# Tuning a minibinder against NusB

The target is the transcription antitermination protein NusB from Gammaproteobacteria.

Target sequence: MNTVTESSDSGSADRPPRDQASAARGGRKQRPRSTPEQRARHARSVARRRAMQALYSWQLTGDDPKNILLAFREEDEHAKADPEYFREILMGVTGAHEELDARMQPWLGRELDQLDPVEHALLWVGQWELAERFELPYRVVINEAVELAKRFGAEQSHRYVNGVLDRLASELRASEIRR

Starting binder: DALDEIKAYIDFVLDNYDLTPRDRIRLRREYKKAVEFSRESTDPLDVEFQHRALLARVLKVLRRWRRRRRRRR

Co-folded model of the target and the binder:
Amino acid sequence: MNTVTESSDSGSADRPPRDQASAARGGRKQRPRSTPEQRARHARSVARRRAMQALYSWQLTGDDPKNILLAFREEDEHAKADPEYFREILMGVTGAHEELDARMQPWLGRELDQLDPVEHALLWVGQWELAERFELPYRVVINEAVELAKRFGAEQSHRYVNGVLDRLASELRASEIRR
Amino acid sequence: DALDEIKAYIDFVLDNYDLTPRDRIRLRREYKKAVEFSRESTDPLDVEFQHRALLARVLKVLRRWRRRRRRRR
């Protein structure tokens, strides 16, 4: 059956997201509102950002990851984060952090304890996604981590994160890269 | 607010510690980035996180300064 949003079935071109309704079309229909797929991608992007922030806290406090999970969910009640994806990243990374560190260490060029905690968190998340989320193209994984490094990292963190994850992708996604 | 307090601390560090030119430039750039971030961001959790990360980086600069003093023997 038709939905309320589709009841008009205008057939107008879609794709650009819609902004405020009163955007005064200047004579044309402007972009439609975001699609469910766009909202889902945004929710995962927010979840990735929150997981990086939670992993930063975990490095500094050493608290039980389950307590960190609950604290972040409580503070983020109005956020649009995908809560299951956030949980999967946080619990997956903390549960496997020794393996993740061991695999990345040859490419770090420094000791683990010299990593900026934002860099370390982003390397964990990126490596975890490369290994566990094969449905995400490796370039997407790297680009998302680099963008967070630009926003939250130190001045050169994005270049560093990009270089390390590129080497990890050569190992973890060799078949995808050879295409 | 918290950003004003961090600014005051950075200014104090710049005035009272003999930092390398690279570290002086780094602190000024990090503060400028934080100001732009706070102006543009609407997510208070992101802003709070960014401020905590900025302060931690200032403290790391001070730890580097202390190590350099100890090696001048």

Every structure and binding verdict here comes from computation, not experiment.

## Around the target's Phe152

In the starting design, our first baseline, binder Lys33 hydrogen-bonds to the backbone of NusB's Lys150 and Gly153. Binder Arg57 forms a salt bridge with NusB's Asp116 and a hydrogen bond to its Phe152 backbone. How would you rate Lys33→Ile + Arg57→Val for binding?

Very harmful, by prediction. No reliable pose emerges. Neither new side chain can donate a hydrogen bond or pair with an acid, which probably matters here.

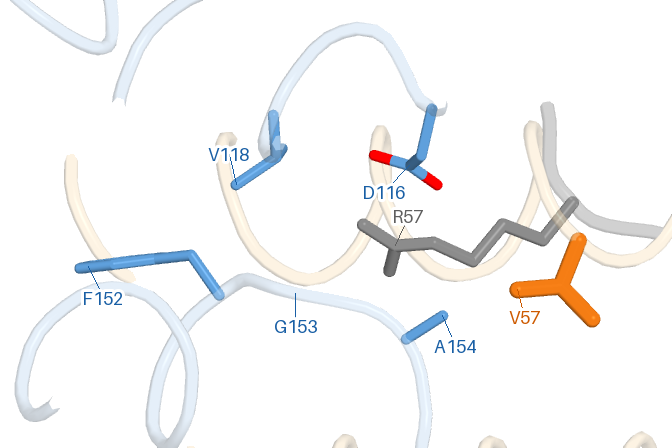
Arg57→Val overlaid on the earlier pose near NusB's Asp116 and Phe152, with the old side chain gray, the new one orange and target residues blue. Dashes in these pictures mark polar contacts in a single prediction; the text follows the consensus of the predictions, so the two can differ.

Binder Arg29 pairs with the target's Glu155, while binder Phe49 rests against its Met52, Gln53, Tyr56, Val118 and Phe152. What does Arg29→Lys + Phe49→Met do to affinity?

Predicted affinity decreases. The binder's Lys29 keeps the salt bridge, but its Met49 misses the target's Val118 and the pose shifts. A flexible chain may fill this largely hydrophobic patch less well than a ring.

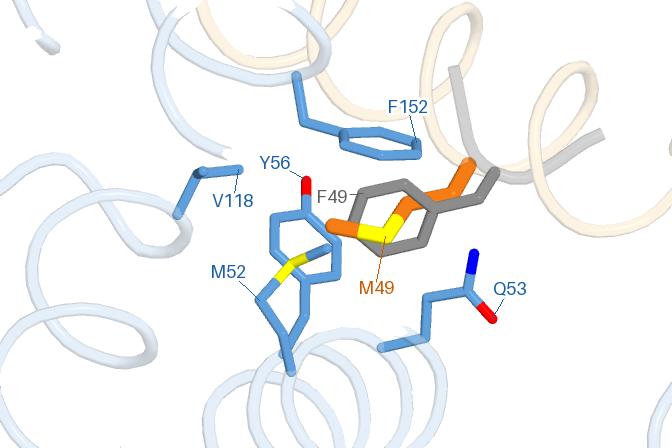
Phe49→Met among NusB's Met52, Tyr56, Val118 and Phe152.

Binder Asp46 forms salt bridges with NusB's Arg49, Arg50 and Arg151 and a hydrogen bond with its Gln53; binder Arg29 pairs with its Glu155. In your opinion, does Arg29→His + Asp46→His push affinity up or down?

Far down, the prediction says, and the binder's placement becomes uncertain. Histidine is mostly uncharged, so both swaps likely forfeit charge pairing, including an acid well suited to a cluster of arginines.

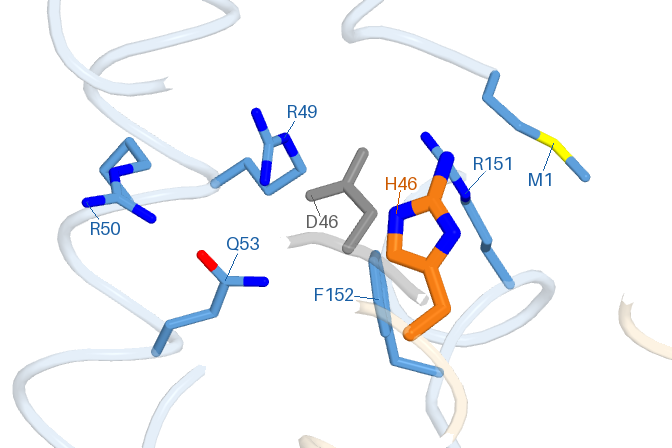
Asp46→His beside NusB's Arg49, Arg50, Gln53 and Arg151.

## The target's Arg50 and the loop ending at Glu155

Binder Leu45 lies against the target's Arg50, Glu75 and Asp76, and binder Arg57 links its Asp116 and Phe152. True or false: Leu45→Val + Arg57→His would favor binding over the baseline.

False; it is predicted to disfavor binding strongly. The binder's Val45 still meets the target's Arg50 and Glu75, but its His57 finds no lasting partner. The pose moves, and binder Arg29 and Glu30 let go of the target's Glu155. Histidine may lack the reach and charge to replace arginine.

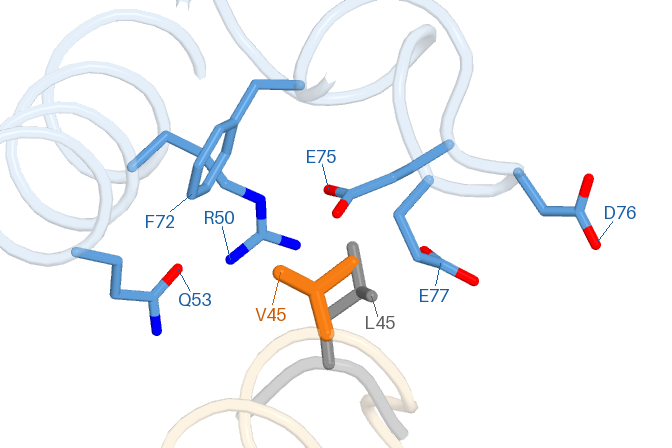
Leu45→Val near NusB's Arg50, Glu75 and Glu77.

Binder Ala53 only grazes NusB's Tyr56, while binder Leu45 touches its Arg50, Glu75 and Asp76. How would you rate Leu45→Arg + Ala53→Trp?

Very harmful, most likely: the model finds no convincing complex. The new arginine could repel the target's Arg50, or the tryptophan could crowd its Tyr56; this round cannot separate the two.

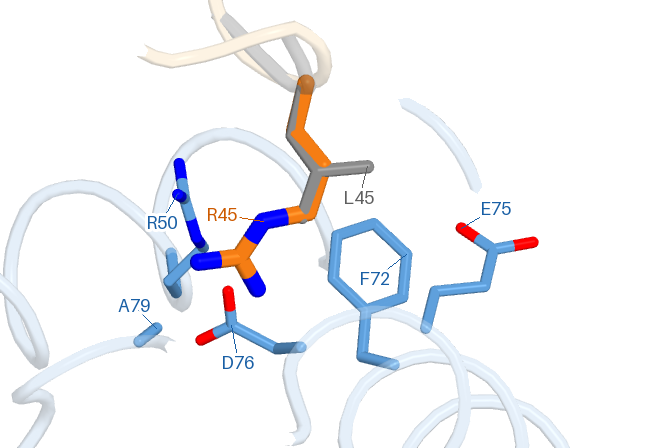
Leu45→Arg overlaid on the earlier pose near NusB's Arg50, Glu75 and Asp76.

Binder Phe37 leans on the target's Arg151 and Phe152, and binder Leu45 on its Arg50, Glu75 and Asp76. What is the effect of Phe37→Val + Leu45→Glu on affinity?

Computed affinity increases, and this becomes the baseline. The binder's Glu45 forms a salt bridge with the target's Arg50, while its Val37 makes only glancing contact. Binder Glu30 and Lys33 gain contacts with the target's Glu155 and Ala154, respectively, although binder Arg29 loses its salt bridge. The new charge pair may help, or the smaller valine may let the second helix settle against the loop.

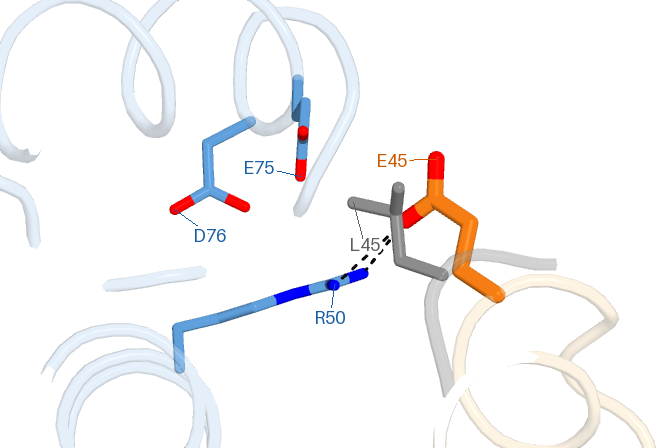
Leu45→Glu beside NusB's Arg50, Glu75 and Asp76.

Binder Ala53 brushes NusB's Tyr56 and Phe152, and binder Arg57 bonds to its Asp116 and the Phe152 backbone. Would you expect Ala53→Gly + Arg57→Tyr to move affinity up or down?

Sharply down, by prediction, with no dependable pose. Tyrosine cannot make the salt bridge, and glycine may loosen the binder's third helix.

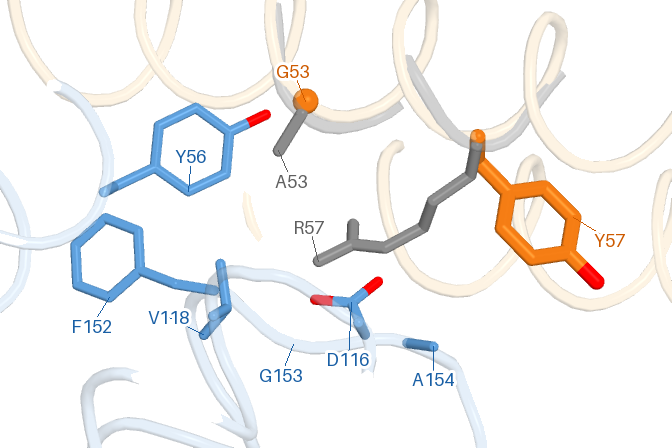
Ala53→Gly + Arg57→Tyr overlaid on the earlier pose near NusB's Tyr56, Asp116 and Phe152.

Binder Glu30 touches the target's Ala154 and hydrogen-bonds to its Glu155 backbone; binder Val37 skims its Lys150 and Arg151. True or false: Glu30→Met + Val37→Glu would favor binding.

False; modelled binding is much weaker. The binder's Met30 has no steady partner, its Glu37 remains marginal, and its Lys33 loses backbone bonds to the target's Ala149 and Ala154. The glutamate at position 30 may help hold that network together.

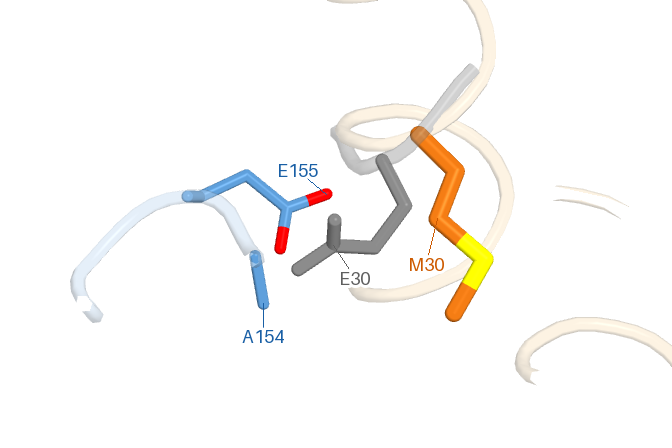
Glu30→Met near NusB's Ala154 and Glu155.

## The aromatic patch and positions beyond it

Binder Asp46 pairs with NusB's Arg49 and Arg151, while binder Phe49 nestles among its Met52, Tyr56, Val118 and Phe152. How does Asp46→Trp + Phe49→Tyr rate?

Very harmful, the model suggests, leaving no trustworthy pose. Tryptophan replaces a well-matched charge with bulk, and tyrosine brings a hydroxyl into greasy surroundings. Either could be responsible.

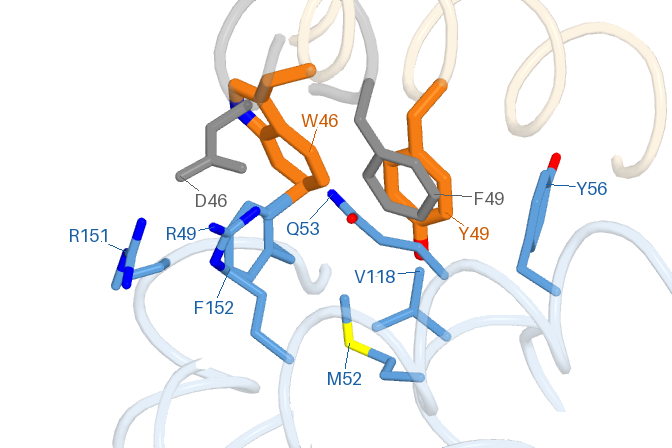
Asp46→Trp + Phe49→Tyr near NusB's Arg49, Tyr56, Arg151 and Phe152.

Binder Gln50 hydrogen-bonds to the target's Arg151 backbone and, like binder Phe49, touches its Phe152. How does Phe49→Asn + Gln50→Ser affect affinity?

Predicted affinity falls steeply, and the docking is uncertain. Asparagine is probably too small and polar for the patch, and serine may not reach the backbone.

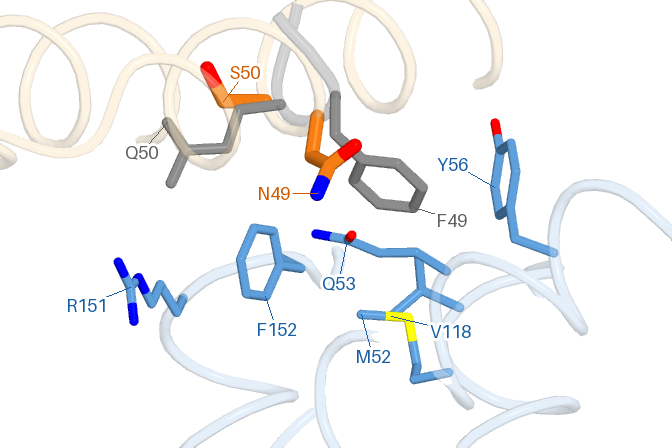
Phe49→Asn + Gln50→Ser overlaid on the earlier pose near NusB's Tyr56, Arg151 and Phe152.

Binder Phe12, in the first helix, and Arg28, in the second, have no lasting contact with NusB. What is your view: does Phe12→Tyr + Arg28→Glu send affinity up or down?

Up, by prediction, and both swaps enter the baseline. Neither new residue steadily touches the target, so contacts do not explain the gain. An effect on the binder's fold or overall charge is possible.

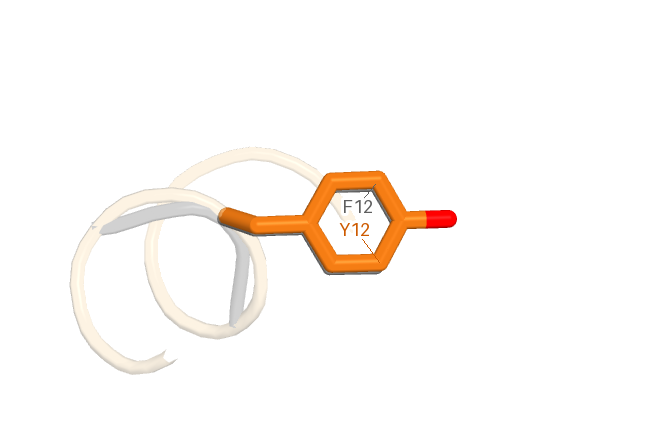
Phe12→Tyr, with no target residue near enough to be drawn.

Binder Arg29 now rests on the target's Glu155, and binder Phe49 still occupies the patch around its Tyr56 and Phe152. True or false: Arg29→His + Phe49→Ile would improve binding.

False; binding is expected to suffer badly, and no clear pose is found. Isoleucine is hydrophobic, but its branched shape may not substitute for a flat ring. The histidine could also contribute.

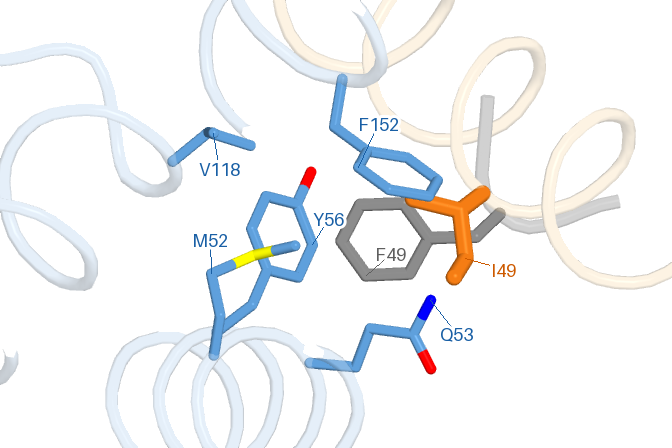
Phe49→Ile overlaid on the earlier pose among NusB's Met52, Tyr56, Val118 and Phe152.

Binder Arg29 contacts NusB's Glu155, and binder Arg57 spans its Asp116 and residues 152–154. How would you rate Arg29→Ile + Arg57→Tyr?

Very harmful, most likely; the model cannot place the binder with confidence. This tyrosine has now fared poorly with two different partner swaps, which points toward the lost arginine at position 57 without isolating it.

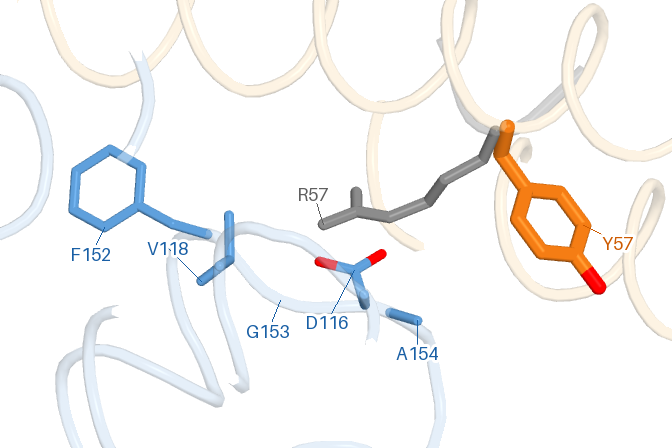
Arg57→Tyr overlaid on the earlier pose near NusB's Asp116, Phe152 and Gly153.

## The edges near the target's Glu77 and Gln114

Binder Glu45 pairs with the target's Arg50 but also lies close to its like-charged Glu75. Binder Ala56 just brushes the target's Tyr56. What does Glu45→Gly + Ala56→Gly do to affinity?

Predicted affinity increases, giving a new baseline. The binder's Gly45 and Gly56 only skim the target's Glu77 and Tyr56, respectively, but binder Ala53 now sits against that tyrosine. The salt bridge seems dispensable. Relief of charge repulsion or a closer approach of the helix could explain the gain.

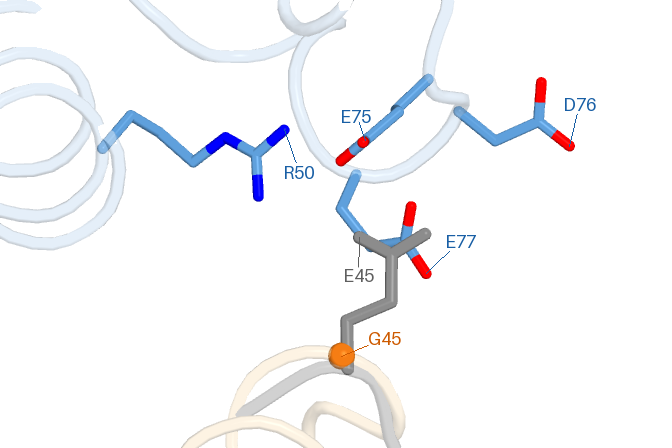
Glu45→Gly near NusB's Arg50, Glu75 and Glu77.

Binder Pro44 has no steady partner, whereas binder Gln50 bonds to NusB's Arg151 backbone and touches its Phe152. Do you think Pro44→Lys + Gln50→Ala pushes affinity up or down?

Down, in the model. The binder's Lys44 reaches the target's Glu77 and its Ser41 gains a hydrogen bond to the target's Arg151, but its Ala50 loses touch. The new contacts apparently fail to make up for the glutamine, though removing the proline may also matter.

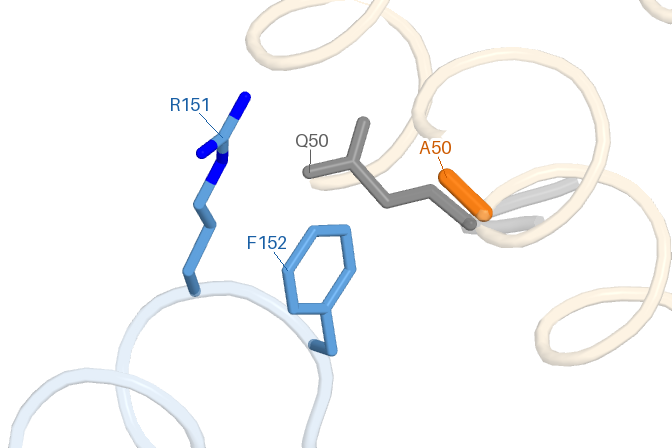
Gln50→Ala beside NusB's Arg151 and Phe152.

Binder Glu30 hydrogen-bonds to the backbone of the target's Glu155, and binder Lys60 to that of its Gln114. True or false: Glu30→Tyr + Lys60→Leu would favor binding.

False; it is predicted to weaken binding greatly. The binder's Leu60 lies against the target's Asp116, its Tyr30 makes no stable contact, and its Lys33 loses backbone bonds to the target's Ala149, Lys150 and Gly153. As with methionine, replacing binder Glu30 may be what unsettles this network.

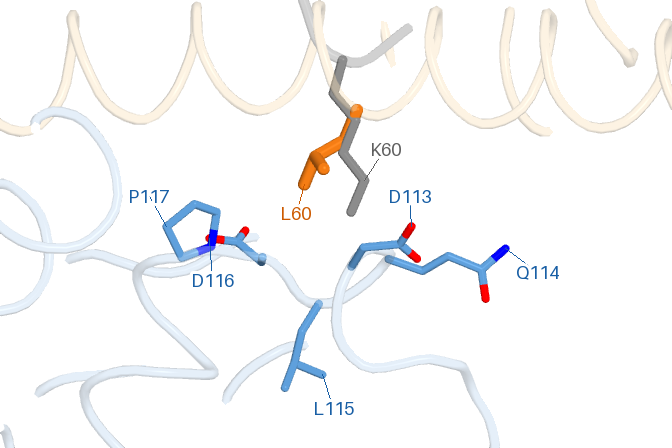
Lys60→Leu near NusB's Gln114 and Asp116.

Binder Arg52 lies against NusB's Tyr56, and binder Lys60 touches and hydrogen-bonds to its Gln114. How would you rate Arg52→Met + Lys60→Met?

Neutral, most likely: predicted binding is about the same, and the baseline stays. The binder's Met52 keeps the tyrosine contact, and its Met60 touches the target's Gln114 and Asp116. A long side chain may suffice at both positions, without charge.

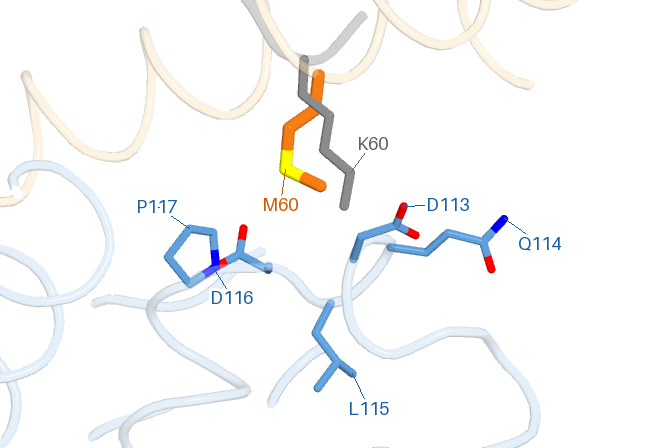
Lys60→Met near NusB's Gln114 and Asp116.

## What NusB wants from a binder

The best design carries Phe12→Tyr + Arg28→Glu + Phe37→Val + Leu45→Gly + Ala56→Gly. It is predicted to bind far better than the start, with a confidently modelled interface.

Final binder: DALDEIKAYIDYVLDNYDLTPRDRIRLEREYKKAVEVSRESTDPGDVEFQHRALLGRVLKVLRRWRRRRRRRR

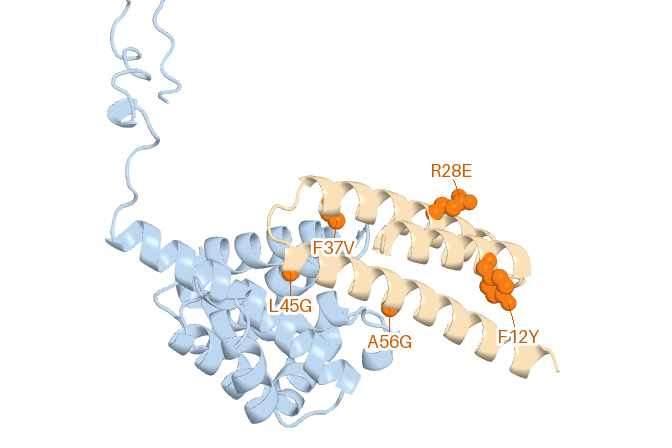
The final complex, with NusB pale blue, the binder pale orange and side chains that differ from the start as orange spheres.

Since swaps come in pairs, each preference is an inference. On the binder's third helix, the predictions favor Phe49 against the target's Met52, Tyr56, Val118 and Phe152; designs with methionine, tyrosine, asparagine or isoleucine there all fare worse. They favor an acid, binder Asp46, facing the target's Arg49 and Arg151, and a long, positive side chain, binder Arg57, reaching its Asp116 and Phe152 backbone.

Polar side chains that hold the target's backbone also appear valuable: binder Glu30, Lys33 and Gln50 together engage its 149–155 stretch. Binder Arg29 touches that stretch too, but its own contribution is unclear.

Elsewhere, the predictions favor small residues at binder positions 37, 45 and 56, and tolerate methionines at 52 and 60 together. Alanine suits binder position 53, where designs with tryptophan or glycine do poorly. Above all, the predictions argue against altering the central phenylalanine or trading the charged and backbone-binding side chains around it for hydrophobic or shorter ones.